Interviewer: The target is a DUF721 domain-containing protein from Cytophagales: MKRYSPDSTRRRNTTPLKEVFEELLDTYRLKDKFSEKTVIKEWDQLMGKTVASRTESLSVRQKILYVKIVSGPLKKEIMMNKSKVLTLIEDKYGKGVINDLVIL

The starting binder, our first template, is an antibody Fv: VH: EVKLEESGGGLVQPGGSMKLSCVASGITLSDYIVSWVRQSPEKGLEWVAEIRNILKFPATHYAASVKGRFTISRDDSKSSVYLQMNNLRPEDTGIYYCTTRRIGSQKGGYWGQGTSLTVSS VL: DIVLTQSPASLAVSLGQRATISCRASESVELNGRNFLNWFQQRPGQPPKLLIYAASNLASGVPARFSGSGSGTDFSLNIHPMEEDDTAMYFCQQSRNLPKTFGGGTKLEIK

Structure prediction before any mutation:
């Protein structure tokens, strides 16, 4: 009686797959947010003391890392080396965590 | 053939200074992060310092035990990395290796044969 | 600092048999499914040589009788079959966080 119901066939065909899919999506969302926070937390380890001490703010939006640098010469140097910085991030945190770097 | 060759080690009194060199051939050193690792019977393998390969002022990092006393630097035009060691202590005694790692690759990290440093009175 | 504890400190294995060396990290060395745990071999009188990177991938030129496994905090290096040239010290190393740290080493020899 309680073990089986008419809805179990419909649940078996749709509900178990939906639940698995939703749990997968939640897992990916949590991993993305954790990875983004880790990049921000470890910015000084990644880029060094000179860059970190001149970084006014860091944020991630839509997998773009926004970095406000308070040194004009340093800003220009990071911009000229953007691809190496992105490779360094990808090397440590994996592809798809940060897709682009914007220096403010 | 990739070859890393350390030099500059020797015997030095406590409080003294020494500069180690690591010369690379068979690679373009500017593509590599370079580290110094030392080895002693008492502490085994110990990471000492690291210098990255981006920016004019590349990131440098030091073990707590050497911070403020050691300075890592690189000259990619000479395919070389250096470790300036000041105010040396007996616990700095060991074999010093330079090691390399390319950004975006984990394969084929290279190590030199090492150079020996003895800090003793 | 992430502390790596290797066991055993010393291991003797007969030719052709399996050697297993363990490495336990004081905190996870995993990020996004990738484990920042490497294994090195150091033969007498030689510098360390990379054997395994990212917990389970063979470095270039390393024979298939070496294998690595584990994730998070618990890792193993396996050698099967054991050969005479495998007499060496073996070290695990983490690169998840600075400072990079090494295990204390395991001396492996022929029984």

Where do they meet?

Designer: On a mostly helical surface. H: and L: mark the binder's heavy and light chains, each numbered sequentially, and target residues have no prefix. H:Ile54 and H:Leu55 sit in a largely nonpolar patch around Met47, Ile78 and Val85. H:Arg101 forms a salt bridge with Asp91, while the light chain reaches Ser35, Lys92 and Tyr93. All structures and binding outcomes here are computed predictions, not assay results.

Interviewer: Say we engineer L:p.Asn32Trp into the binder. Gain, loss, or no real change?

Designer: A large predicted loss. L:Asn32, in CDR-L1, hydrogen-bonds to Ser35 and the Tyr93 backbone. The mutant cannot be placed reliably on the target, perhaps because tryptophan is too bulky here.

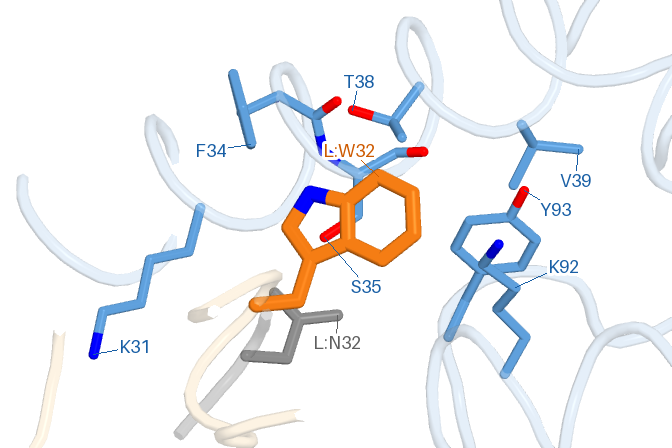
L:p.Asn32Trp is overlaid on the template's pose, with the old side chain gray, the new one orange, and target residues including Ser35 and Tyr93 blue. Dashes in these pictures mark polar contacts in a single prediction; the text counts only contacts that most of the models share.

Interviewer: If L:p.Leu31Ser and L:p.Asn32Leu were the only differences from the template, would binding stay the same?

Designer: No, it is predicted to decrease. L:Ser31 loses the packing against Tyr93. L:Leu32 rests against Phe34, Ser35 and Tyr93, but its side chain cannot make asparagine's hydrogen bonds. Either loss could matter.

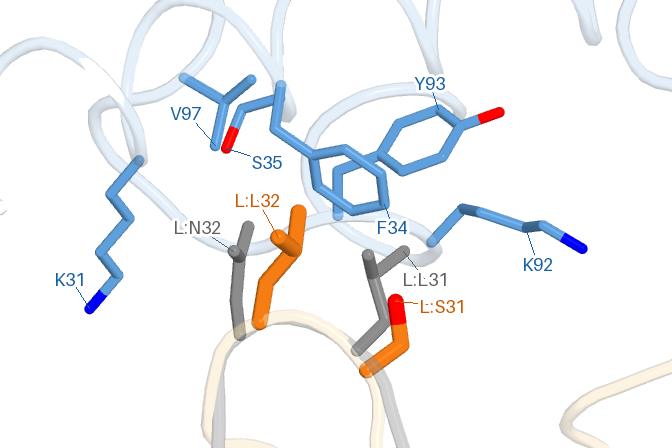
L:p.Asn32Leu and L:p.Leu31Ser are shown near Phe34, Ser35 and Tyr93.

Interviewer: What happens if we go with H:p.Leu55Tyr, H:p.Lys56Arg and L:p.Leu31Gln?

Designer: Modelled binding gets weaker. In CDR-H2, H:Tyr55 keeps Glu77 and Ile78, trades Asn81 for Met47 and Val51, and hydrogen-bonds to the Met47 backbone. H:Arg56 adds a salt bridge to lysine's contacts with Glu77, and L:Gln31 still touches Tyr93. These contacts look favorable and do not explain the decline.

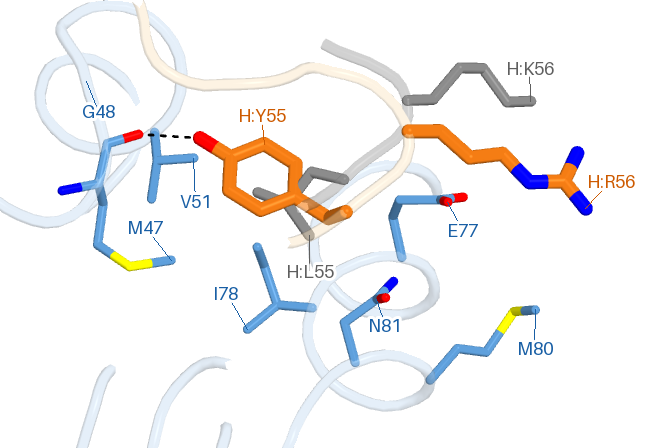
H:p.Leu55Tyr and H:p.Lys56Arg are shown with Met47, Val51, Glu77 and Ile78.

Interviewer: Do H:p.Gly104His and H:p.Gln106Met weaken or strengthen the grip?

Designer: Neither, the predicted grip is essentially unchanged. In CDR-H3, H:His104 keeps glycine's backbone hydrogen bond to Asp91 and adds packing against Thr87 and Glu90. H:Gln106 only grazes Asp91, and methionine finds no lasting partner. The template stays.

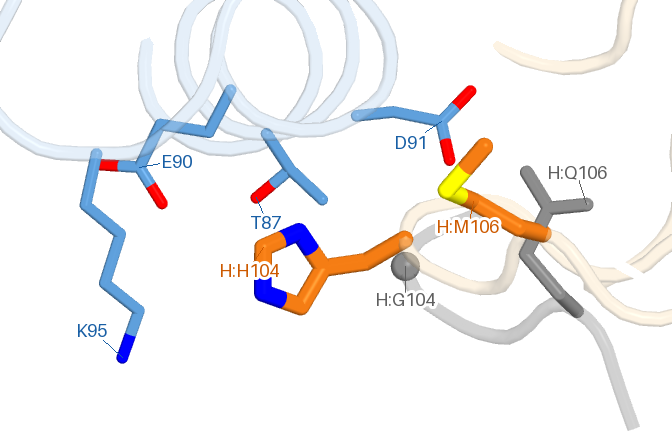
H:p.Gly104His and H:p.Gln106Met appear beside Thr87, Glu90 and Asp91.

Interviewer: Say we introduce H:p.Ser30Asn, H:p.Ile54Met and H:p.Ala59Lys. Gain, loss, or no real change?

Designer: A large computed loss, with no dependable pose. In the template, H:Ser30 brushes Lys84, H:Ile54 lies against Met47, Lys84 and Val85, and H:Ala59 touches Met47. A long, charged lysine may fit poorly in alanine's place, but its effect cannot be separated from the others.

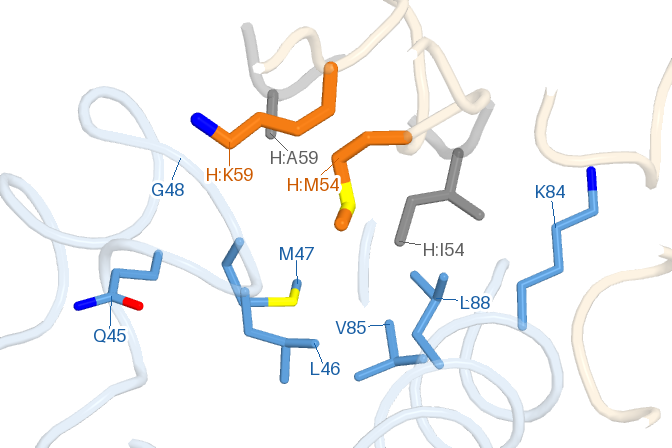
H:p.Ile54Met and H:p.Ala59Lys are shown with Met47, Lys84 and Val85.

Interviewer: With only H:p.Ile54Val and H:p.Leu55Tyr, would binding remain the same?

Designer: No, it is expected to fall. The shorter H:Val54 keeps Lys84 and Val85 but loses Met47. H:Tyr55 again reaches Met47 and Val51, this time giving up Ile78. Both mutants carrying this tyrosine fare worse, which casts suspicion on it, although neither isolates it.

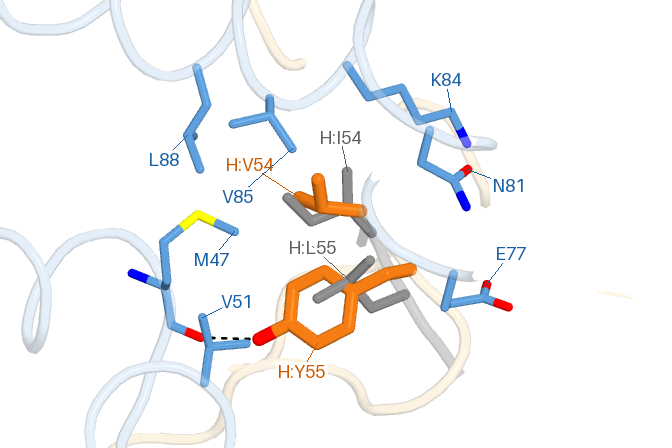
H:p.Leu55Tyr and H:p.Ile54Val appear among Met47, Val51, Glu77 and Val85.

Interviewer: What happens with H:p.Gly108Thr, L:p.Asn32Ser and L:p.Leu98Trp?

Designer: Predicted binding improves, and this mutant becomes the template. L:Ser32 keeps the hydrogen bond to Ser35 but drops the one to Tyr93, suggesting that a small polar group suffices. L:Trp98, in CDR-L3, loses leucine's contact with Gln45, and neither it nor H:Thr108 touches the target steadily. Elsewhere, the H:Ser30 backbone bonds to Lys84, H:Ile54 gains Leu88 and H:Ile103 gains Lys84, while H:Arg52 leaves Leu88 and H:Leu55 leaves Asn81. The binder may settle differently, but no single mutation can take the credit.

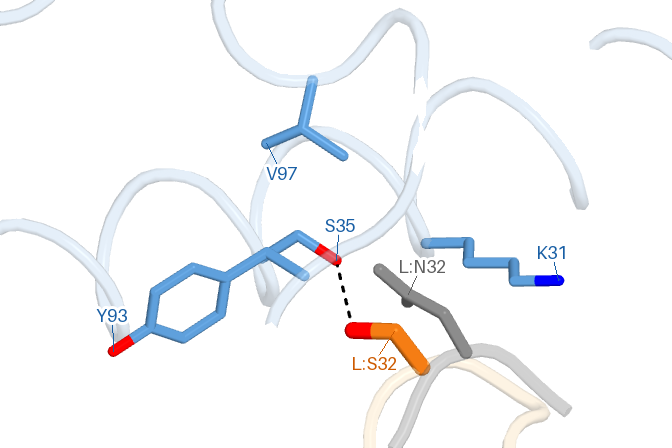
L:p.Asn32Ser is shown near Ser35 and Tyr93.

Interviewer: Does H:p.Gly104Val weaken or strengthen the grip?

Designer: It weakens the modelled grip greatly. The backbone hydrogen bond to Asp91 disappears, and valine only skims Thr87. The bonds from H:Ser30 to Lys84 and H:Arg52 to Leu46 go too. Histidine is tolerated here in the earlier template, so size alone is an unlikely cause. Valine's branching next to the backbone may distort the loop.

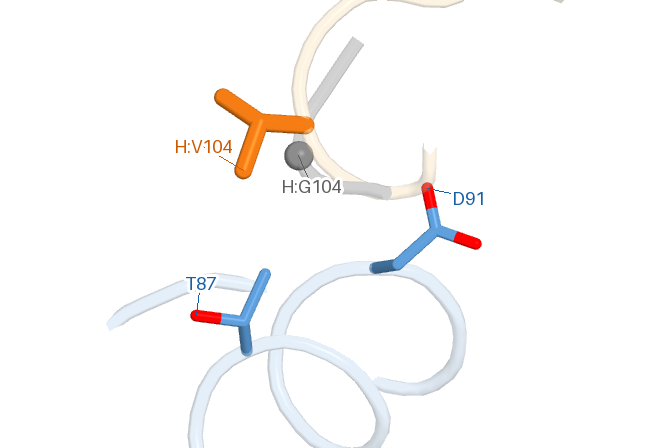
H:p.Gly104Val is shown with Thr87 and Asp91.

Interviewer: Say we put in H:p.Ala59Tyr. Gain, loss, or no real change?

Designer: A large predicted loss. Tyrosine keeps alanine's Met47 contact, adds Gly48 and hydrogen-bonds to the Gln45 backbone. However, H:His61 loses its own bond to that backbone, H:Ile54 loses Met47, and H:Ser30 loses Lys84. The ring seems to win its contacts by displacing others.

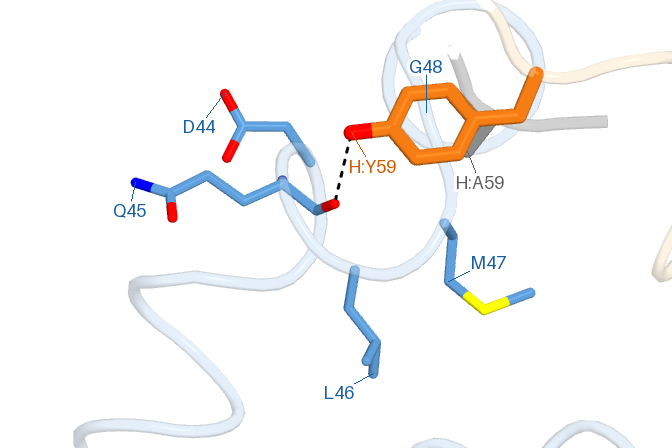
H:p.Ala59Tyr appears beside Gln45, Met47 and Gly48.

Interviewer: If H:p.Ser30Glu, L:p.Leu31Ser and L:p.Phe36Trp were the only differences, would binding hold steady?

Designer: No, it is predicted to drop sharply. H:Glu30, in CDR-H1, swaps a backbone bond to Lys84 for a salt bridge. L:Trp36 keeps Lys92 and adds Asp91. L:Ser31 gives up leucine's packing against Thr38 and Tyr93. That serine also features in an earlier losing mutant, so lost nonpolar contact is a plausible but unproven cause.

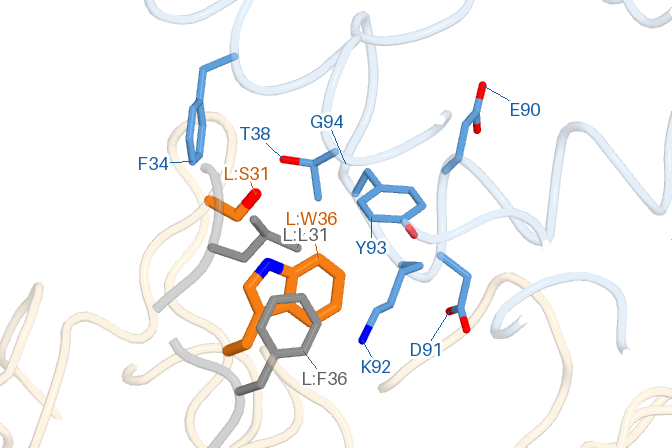
L:p.Phe36Trp and L:p.Leu31Ser are shown with Thr38, Asp91, Lys92 and Tyr93.

Interviewer: What happens if we go with H:p.Arg52Tyr and L:p.Arg96Lys?

Designer: Computed binding improves, and both enter the template. H:Tyr52 exchanges a hydrogen bond to the Leu46 backbone for packing against Leu88, a natural partner for an aromatic ring. L:Lys96 keeps its backbone bond to Lys92 and loses the Glu42 salt bridge, but its positive charge no longer sits close to Lys92. Better packing, less repulsion, or both could be responsible.

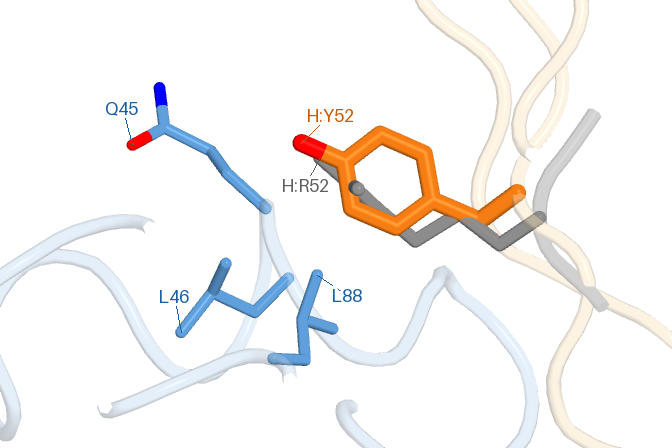
H:p.Arg52Tyr is shown with Gln45, Leu46 and Leu88.

Interviewer: Does H:p.Gly109Asp loosen or tighten the grip?

Designer: It tightens the predicted grip and joins the template. Neither residue at this CDR-H3 position contacts the target steadily. Elsewhere, H:Ile103 regains Leu88, lost in the previous step, and L:Trp98 meets Leu46, while H:Asn53 loses its backbone bond to Lys84. The effect is presumably indirect, perhaps through a less flexible loop.

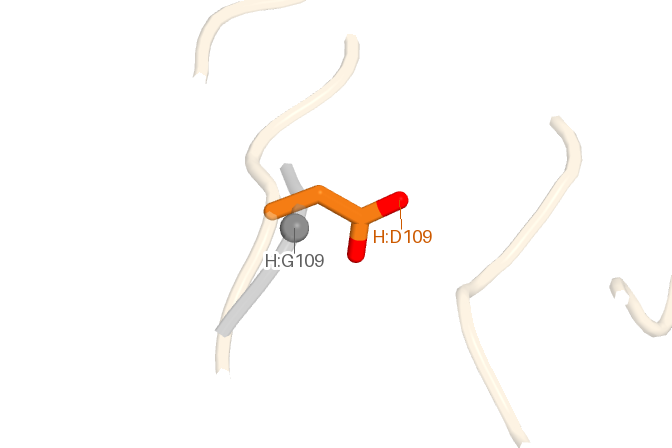
H:p.Gly109Asp is shown with no target residue near enough to draw.

Interviewer: Say we make H:p.Ser30Thr. Gain, loss, or no real change?

Designer: No real change is predicted, so the template keeps serine. Both residues bond to Lys84 through their backbone, which probably makes the extra methyl group unimportant.

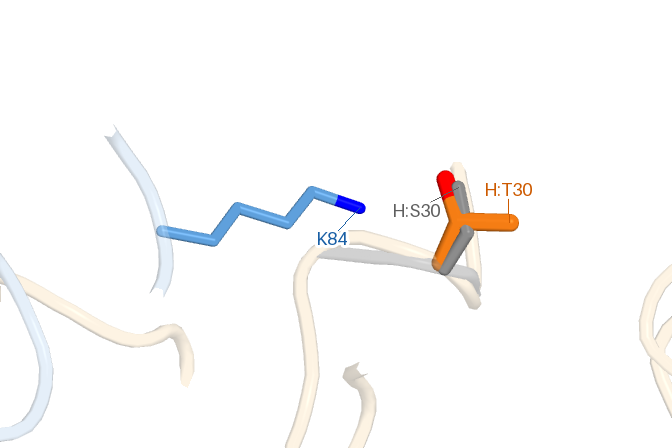
H:p.Ser30Thr appears next to Lys84.

Interviewer: With just H:p.Ile54Trp and L:p.Phe36Asp, would binding remain the same?

Designer: No, it is expected to decrease. H:Trp54 keeps Val85 but trades Lys84 and Leu88 for Met47 and Asn81, and neighboring H:Leu55 loses Ile78. Despite its opposite charge, L:Asp36 hardly reaches Lys92, which phenylalanine lies against. Either mutation may spoil the fit.

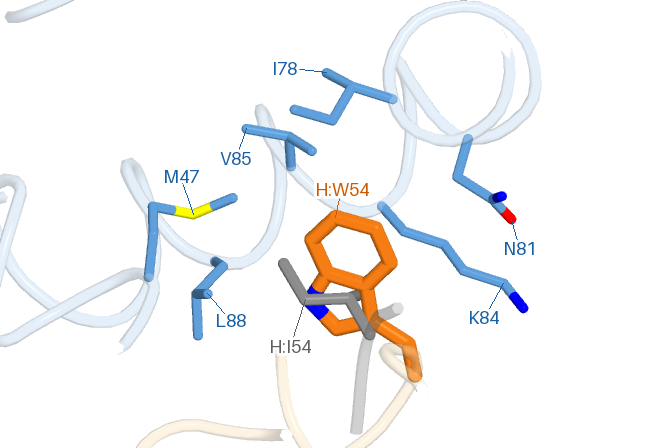
H:p.Ile54Trp is shown among Met47, Asn81, Lys84, Val85 and Leu88.

Interviewer: What happens with H:p.Ile54Gly and H:p.Arg101His?

Designer: Predicted binding gets much weaker, and no trustworthy pose emerges. Glycine removes the side chain that meets Lys84, Val85 and Leu88. Histidine, shorter and mostly neutral, is unlikely to preserve arginine's salt bridge with Asp91. How much each contributes is unknown.

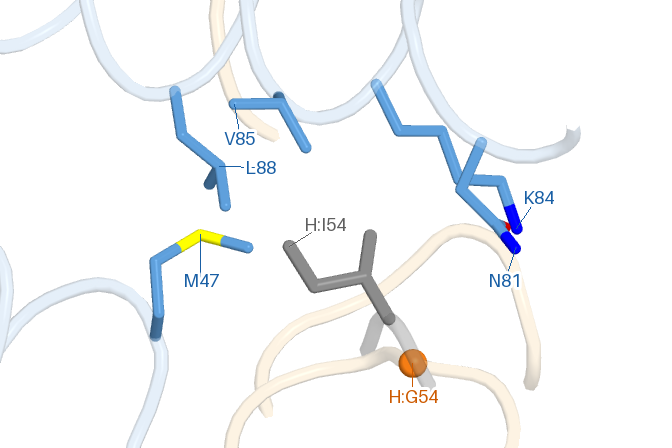
H:p.Ile54Gly is overlaid on the template's pose near Lys84, Val85 and Leu88.

Interviewer: Which design is best overall?

Designer: The one carrying H:p.Arg52Tyr, H:p.Gly108Thr, H:p.Gly109Asp, L:p.Asn32Ser, L:p.Arg96Lys and L:p.Leu98Trp. It is predicted to bind far better than the start, with a confidently modelled interface. Its sequence is: VH: EVKLEESGGGLVQPGGSMKLSCVASGITLSDYIVSWVRQSPEKGLEWVAEIYNILKFPATHYAASVKGRFTISRDDSKSSVYLQMNNLRPEDTGIYYCTTRRIGSQKTDYWGQGTSLTVSS VL: DIVLTQSPASLAVSLGQRATISCRASESVELSGRNFLNWFQQRPGQPPKLLIYAASNLASGVPARFSGSGSGTDFSLNIHPMEEDDTAMYFCQQSKNWPKTFGGGTKLEIK

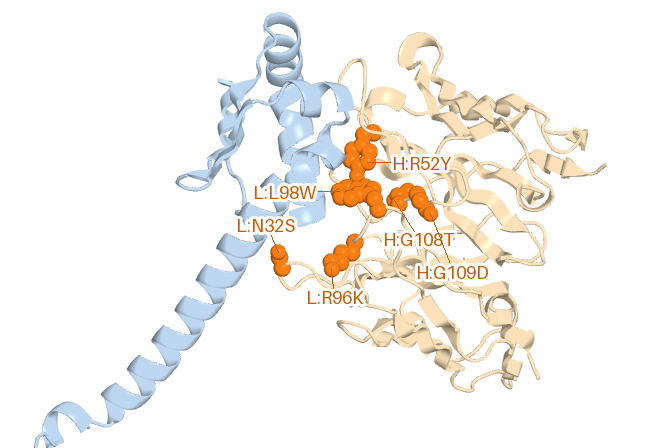
The final complex shows the target in pale blue and the binder in pale orange, with side chains that differ from the start as orange spheres.

Interviewer: What does this target want from a binder?

Designer: The predictions favor nonpolar cover for Ile78, Val85 and Leu88, supplied by the medium-sized H:Ile54, H:Leu55 and H:Ile103 and the ring of H:Tyr52, with a small H:Ala59 beside Met47. Asp91 pairs with the positive H:Arg101 and the backbone of H:Gly104. Away from the contact surface, H:Asp109 is preferred to glycine.

On the light chain, they favor a small, polar L:Ser32 facing Ser35, nonpolar L:Leu31 and L:Phe36 against Tyr93 and Lys92, and backbone-mediated bonds involving L:Arg34 and L:Lys96. L:Trp98 ends up against Glu42, Gln45, Leu46 and Lys92. Many of these preferences rest on combined mutations, so they are tentative.

The clearest things to avoid are tryptophan at L:32, tyrosine at H:59 and valine at H:104. Every mutant replacing H:Ile54, H:Leu55 or L:Leu31 also fares worse, though always alongside other mutations. Here the predictions favor preserving the existing fit over simply adding contacts.